The starting design is a 69-residue minibinder modelled against orotidine 5'-phosphate decarboxylase from Enterobacteriaceae.

Target sequence: MLAVYLFRATSGAHHQEGLVMTLTASSSSHAVTNSPVVVALDYHNRDDALAFVDKIDPRDCRLKVGKEMFTLFGPQFVRELQQRGFDIFLDLKFHDIPNTAAHAVAAAADLGVWMVNVHASGGARMMTAAREALVPFGKDAPLLIAVTVLTSMEASDLVDLGMTLSPADYAERLAALTQKCGLDGVVCSAQEAVRFKTGIRSGVQTGYAGHSSAGE

Starting design: MVDFDFSGLPEPLREEVRRALRRIVDALEELADERGEPLSQRVEVLYRDDGIFQEWTFELSVPPRRRRR

The binder's helix lies against target Pro36, Val37, Phe52, Lys55 and Asp60. Its first strand pairs with the target backbone from Pro36 to Ala40, while its second runs along the target's N-terminus and reaches the helix bearing Ala193, Phe196 and Lys197.

All structures and outcomes here are predictions from a model, and real binding may differ. Each variant is compared with the working design, the best so far. Residues belong to the binder unless marked as the target's.

## Variant 1

What do Leu21→Val, Arg42→Tyr, Tyr47→Thr and Arg48→Val do together?

Result: Predicted affinity is far lower, and the variant is dropped. Arg42 previously formed a salt bridge with target Asp42, and Tyr47 rested on target Tyr5. Losing these may matter, but the variant has no reliable placement from which to judge.

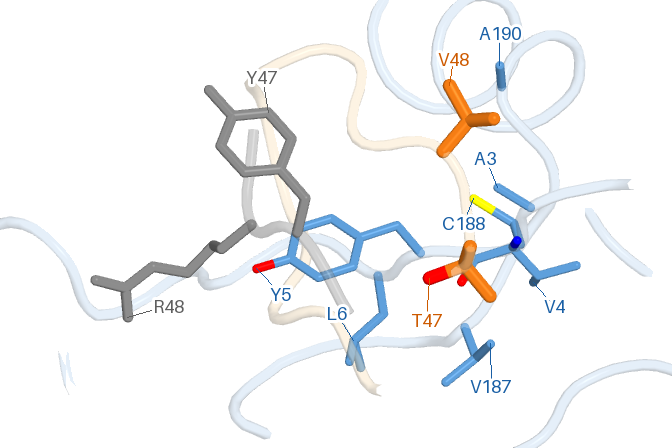
Arg48→Val and Tyr47→Thr, overlaid on the earlier pose near target Tyr5 and Leu6, with old side chains gray, new ones orange and target residues blue. These views use one predicted model apiece and draw its polar contacts as dashes; the text follows the consensus of the predictions, so the two can differ.

## Variant 2

How does the design respond to Val17→Ala, Ala20→Leu, Glu34→Ala and Val45→Ala?

Result: It is expected to be a much weaker binder, so the start is retained. Leu20 adds contact with target Val37, but the alanines at 17 and 45 only graze target Pro36 and Val37, and Ala34 cannot pair with target Lys55. Thinner hydrophobic cover is one plausible cause.

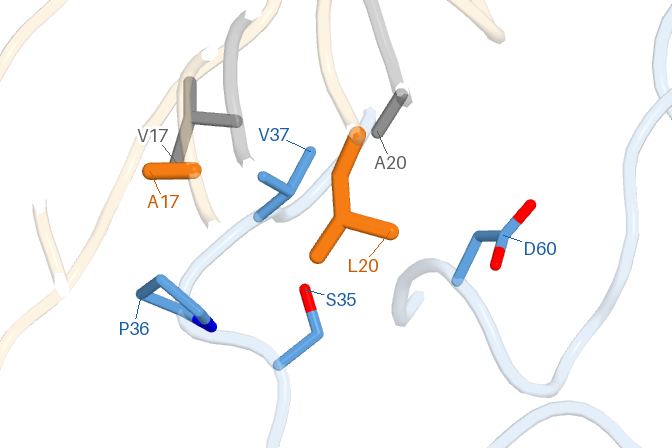
Ala20→Leu and Val17→Ala beside target Pro36, Val37 and Asp60.

## Variant 3

What follows from the aromatic swaps Phe53→Trp and Trp56→Tyr?

Result: Predicted affinity is about the same, and neither is kept. The larger Trp53 extends from target Leu6 to target Phe7 and Leu143, while Tyr56 still meets target Ala3. Gains may be offset as the binder shifts and Arg42 loses its salt bridge.

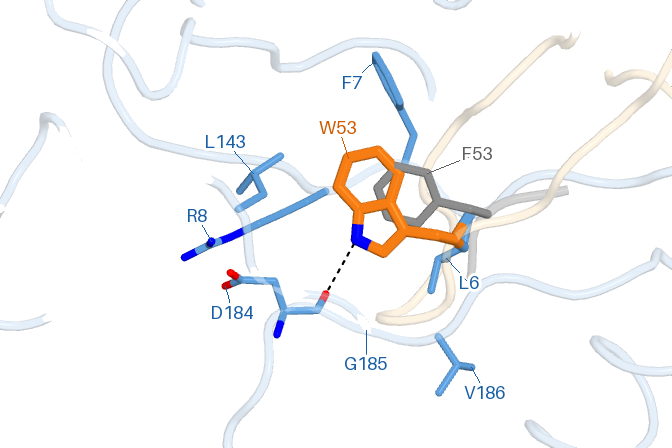
Phe53→Trp among target Leu6, Phe7, Leu143 and Asp184.

## Variant 4

What happens with Asp49→Val and Phe58→Val?

Result: The pair is computed to be roughly neutral and is left behind. Position 49 trades its salt bridge with target Lys197 for nonpolar contact with target Val20, and position 58 leaves target Met1. Neither original contact appears essential.

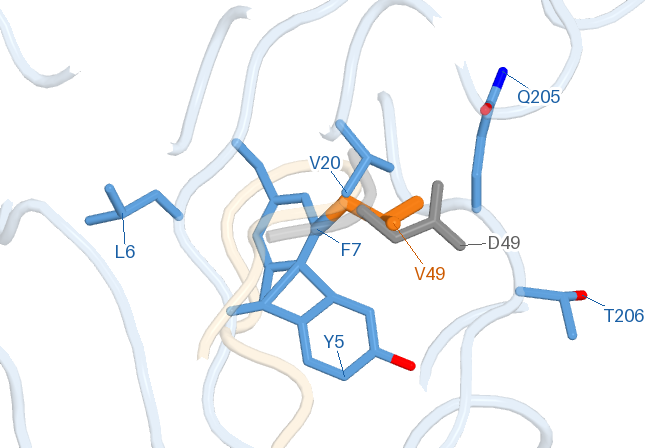
Asp49→Val near target Val20, with the old binder overlaid on the new pose.

## Variant 5

Does removing charge through Glu30→Gln and Arg42→His matter?

Result: Predicted affinity hardly moves, so the start stays. Gln30 still leans on target Lys55, without the salt bridge. His42 keeps the backbone bond to target Ala40 and gives up both attraction to target Asp42 and repulsion from target Lys64, which may cancel.

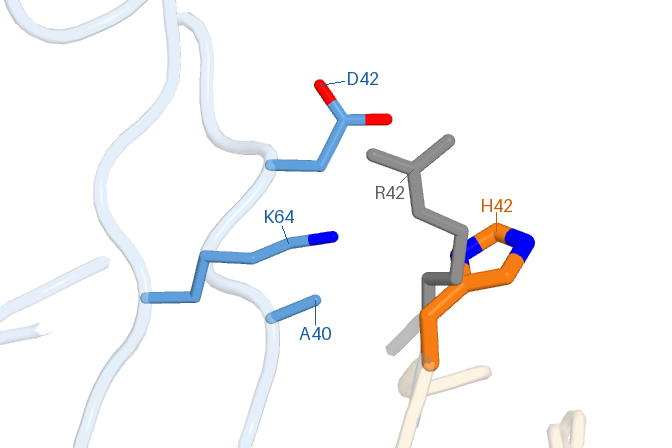
Arg42→His beside target Ala40, Asp42 and Lys64.

## Variant 6

What comes of Tyr47→Phe, Ile52→Val, Phe53→Tyr and Gln54→Ser?

Result: The variant is expected to bind about as well and is not adopted. Position 53 moves from target Tyr5 and Leu6 to a hydrophobic patch including target Met115, Ile145 and Val186. That may compensate for the packing lost at 47, 52 and 54.

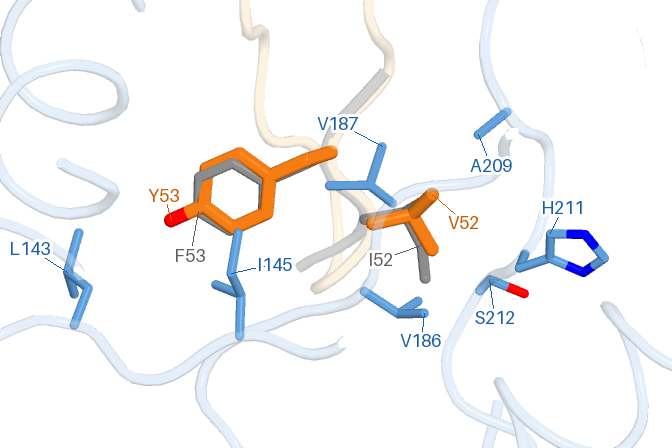
Phe53→Tyr and Ile52→Val near target Ile145 and Val186, with the old binder overlaid on the new pose.

## Variant 7

How do Asp50→Gly and Gln54→Pro affect the design?

Result: They are computed to be favorable, and this becomes the working design. Gly50 only brushes the target, while position 54 moves from target Tyr5 and Ala190 to target Ala193. Phe53 now sits in the patch around target Met115, Leu143 and Ile145, with backbone bonds to target Val186 and Cys188. Leu46 gains packing, and Arg48 pairs with target Asp184. Flexible glycine and rigid proline may together suit this arrangement of the loop and second strand.

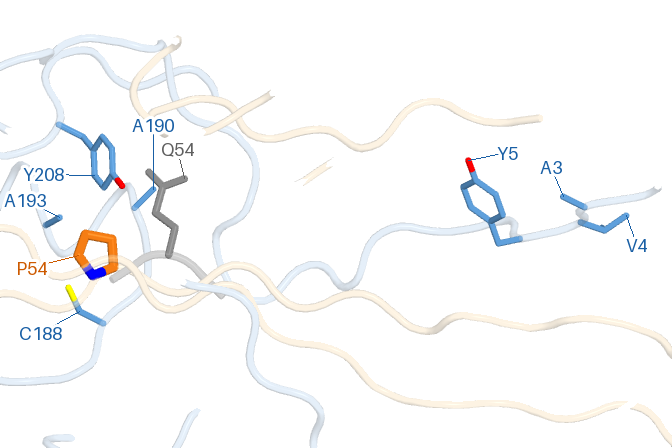
Gln54→Pro near target Tyr5, Ala190 and Ala193.

## Variant 8

What is the effect of Glu11→Phe, Arg14→Val, Leu28→Gln and Phe53→Tyr?

Result: Predicted affinity is much lower, and the set is discarded. Positions 11 and 14 make no lasting target contact before or after. Tyr53 keeps most of phenylalanine's contacts but loses target Leu143, and Arg48's salt bridge goes. Polar Gln28 may be a poor partner for target Phe52, though nothing isolates it.

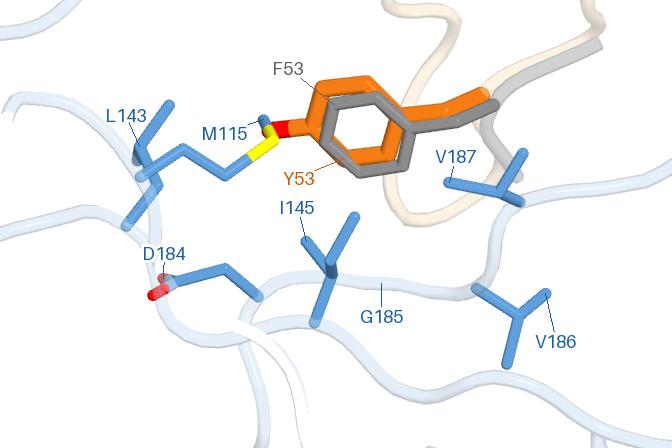
Phe53→Tyr among target Met115, Leu143, Ile145 and Val186.

## Variant 9

Where do Val25→Ile, Glu30→Gln, Glu44→Lys and Asp49→Asn lead?

Result: Predicted affinity is essentially unchanged, and none carries forward. Position 25 stays off the interface. Salt bridges from 30 and 44 to target Lys55 and Lys64 vanish, but Lys44 keeps its backbone bond to target Val38. New links, from Asn49 to target Lys197 and Arg42 to target Asp42, may make up the difference.

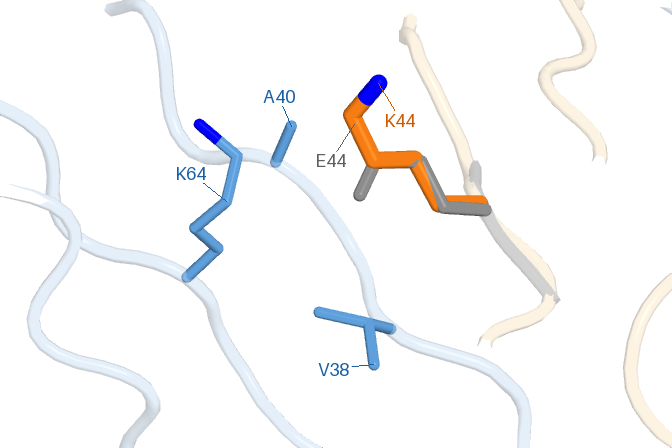
Glu44→Lys beside target Val38 and Lys64.

## Variant 10

What about Arg14→Gln, Ala20→Ser, Glu34→Arg and Arg35→Gln?

Result: This is expected to be a weaker binder and is set aside. Position 14 remains out of contact, and Ser20 adds a hydrogen bond to target Asp60. However, positions 34 and 35 lose their salt bridges with target Lys55 and Asp48, probably loosening that end of the helix.

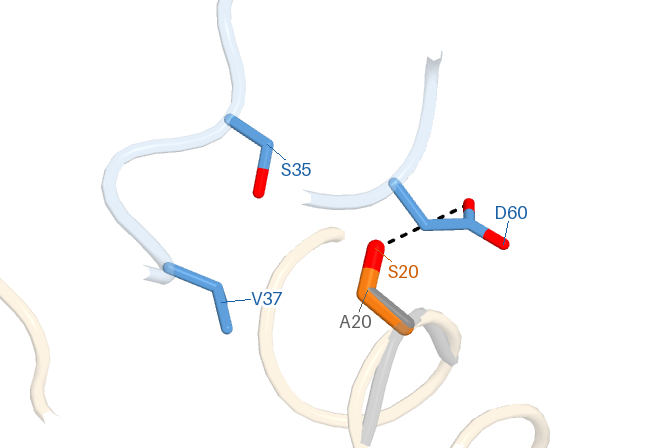
Ala20→Ser near target Val37 and Asp60.

## Variant 11

How does the binder fare with Ser7→Thr and Leu28→Phe?

Result: The pair is computed to be unfavorable and is not kept. Position 7 is at the fringe of the interface either way, and Phe28 meets target Phe52 as leucine did. The binder shifts, but the contacts offer no clear explanation.

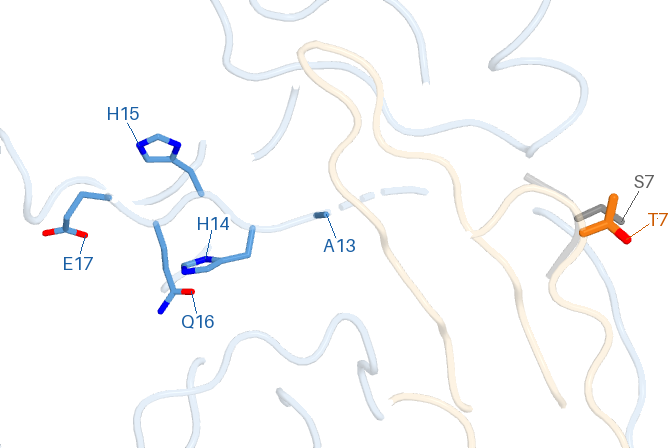
Ser7→Thr near target residues Ala13 to Glu17.

## Variant 12

What do Glu16→Leu, Arg42→Ile, Val45→Phe and Leu46→Ile bring?

Result: Predicted affinity is far lower, so the working design stands. The binder docks differently, with Leu16 against target Asn34 to Pro36. Positions 42 and 46 lose their backbone bonds to target Ala40 and Pro36, Phe45 leaves the target, and Ile46 meets target Met1 instead. Lost strand pairing likely contributes, though the responsible mutation is unclear.

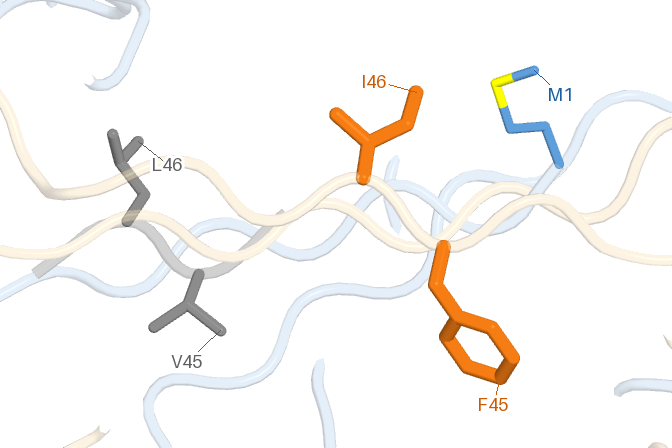
Leu46→Ile and Val45→Phe with target Met1, the old binder overlaid on the new pose.

## Variant 13

What changes with Arg23→Leu, Leu28→Phe, Leu31→Glu and Phe58→Tyr?

Result: The variant is expected to be a weaker binder and goes no further. Leu23 cannot form arginine's salt bridge with target Asp60. Glu31 hydrogen-bonds to target Tyr43 but abandons leucine's seat on target Ala51, Phe52 and Lys55, a surface that likely prefers a nonpolar partner. Phe28 still meets target Phe52, and position 58 loses only a glancing contact.

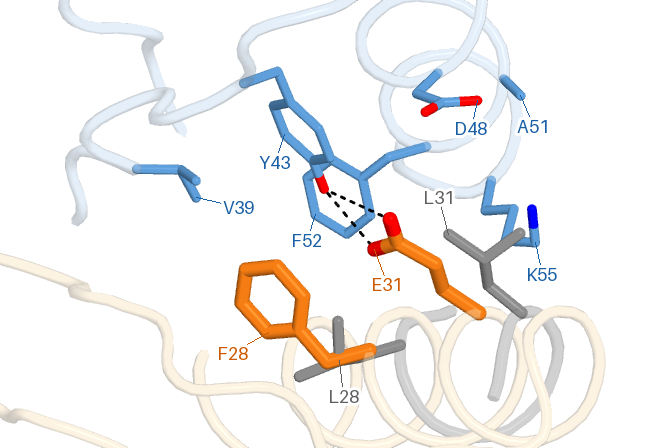
Leu31→Glu and Leu28→Phe near target Tyr43, Ala51, Phe52 and Lys55.

## Variant 14

Do Glu11→Asn and Thr57→Phe make a difference?

Result: They are computed to be about neutral and are passed over. Position 11 stays clear of the target. Position 57 gives up packing and a backbone bond with target Ala9, suggesting that this contact matters little.

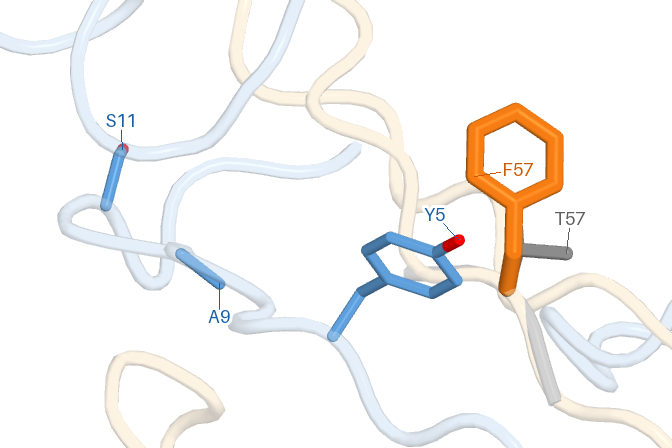
Thr57→Phe near target Tyr5 and Ala9.

## Variant 15

How do Glu30→Gly, Arg35→Met, Ile52→Glu and Pro54→Glu play out?

Result: The set is computed to be strongly unfavorable and is dropped. The binder adopts another pose, without the salt bridges from 30 and 35 to target Lys55 and Asp48. Ile52 and Pro54 previously covered target Ala193, with Ile52 also reaching target Phe196 and Lys197. Both glutamates leave this largely nonpolar surface, plausibly because burying charge is costly.

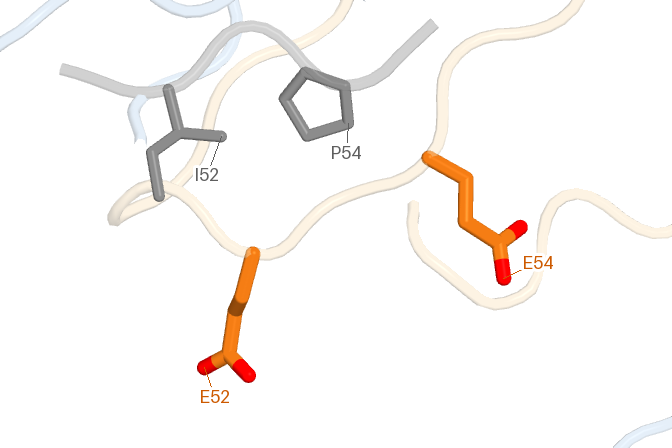
Ile52→Glu and Pro54→Glu, with the old binder overlaid on the new pose and no target residue close enough to draw.

## Variant 16

What results from Ser7→Glu and Phe58→Tyr?

Result: Predicted affinity stays level, and neither is retained. Position 7 loses its faint contacts, and position 58 skims target Phe7 instead of target Arg8. Both seem peripheral.

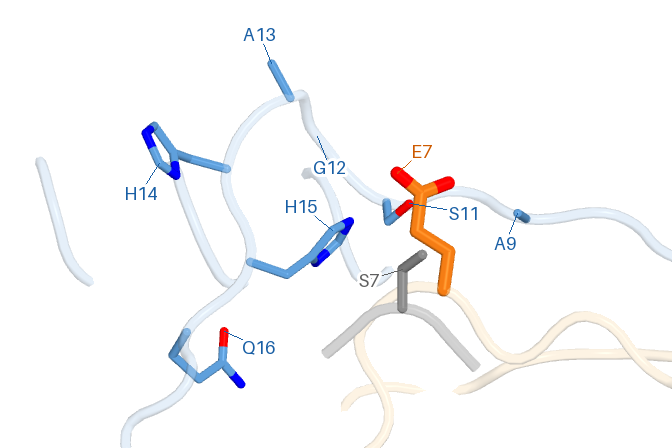
Ser7→Glu near target residues Ser11 to Gln16.

## Variant 17

What is the outcome of Ala27→Gly, Leu46→Ile, Trp56→Lys and Arg66→Ala?

Result: The variant is expected to be a stronger binder and becomes the working design. Ile46 keeps its backbone bond to target Pro36 and its contact with target Phe89, exchanging target Met115 and Val187 for target Val38. Lys56 leaves target Ala190, and position 66 remains out of contact. Gly27 eases off target Lys55, while Ala20 and Ile24 gain target Val37 and Ile56, so the helix may seat better. No single mutation can be credited, and Ile46 also appeared in variant 12, where predicted affinity fell sharply.

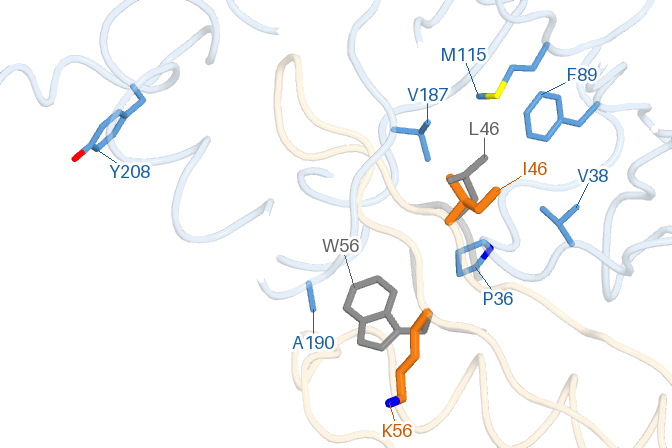
Leu46→Ile and Trp56→Lys near target Pro36, Val38, Phe89 and Ala190.

## The final design

Variant 17 is the best overall, with a confidently modelled interface and higher predicted affinity than the start. It carries Ala27→Gly, Leu46→Ile, Asp50→Gly, Gln54→Pro, Trp56→Lys and Arg66→Ala.

Final sequence: MVDFDFSGLPEPLREEVRRALRRIVDGLEELADERGEPLSQRVEVIYRDGGIFPEKTFELSVPPRARRR

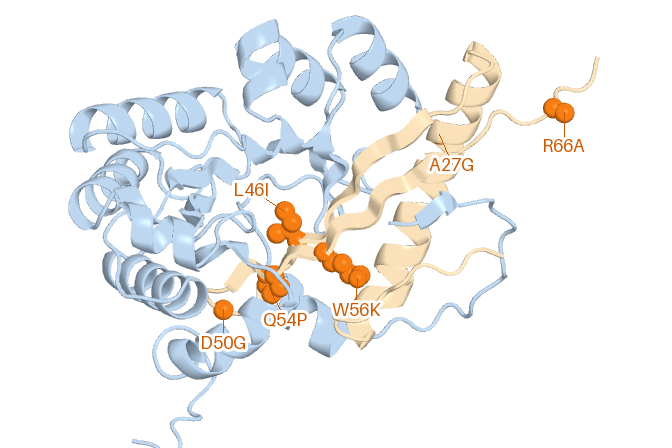
The final complex, target pale blue and binder pale orange, with side chains that differ from the start as orange spheres.

## What this target wants

The predictions favor a helix and two strands that pair with the target's backbone. Positions 42, 44 and 46 bond to target Ala40, Val38 and Pro36, while 51, 53 and 55 bond to target Val186 and Cys188. Nonpolar side chains supply the packing: Val45 on target Pro36, Ile46 on target Val38 and Phe89, aromatic Phe53 in the patch around target Ile145, and Ile52 and Pro54 on target Ala193, preceded by Gly50 in the loop.

Along the helix, they favor aliphatic residues at 17, 24, 28 and 31, facing target Val37, Ile56 and Phe52. Arg23, Glu34 and Arg35 complement target Asp60, Lys55 and Asp48, whereas the charges at 30, 42, 44 and 49 appear more negotiable.

The predictions argue against shrinking 17 and 45, replacing Leu28 with glutamine or phenylalanine, putting acids at 31, 52 and 54, and disrupting the first strand's pairing. Because every variant combines mutations, these preferences remain inferences.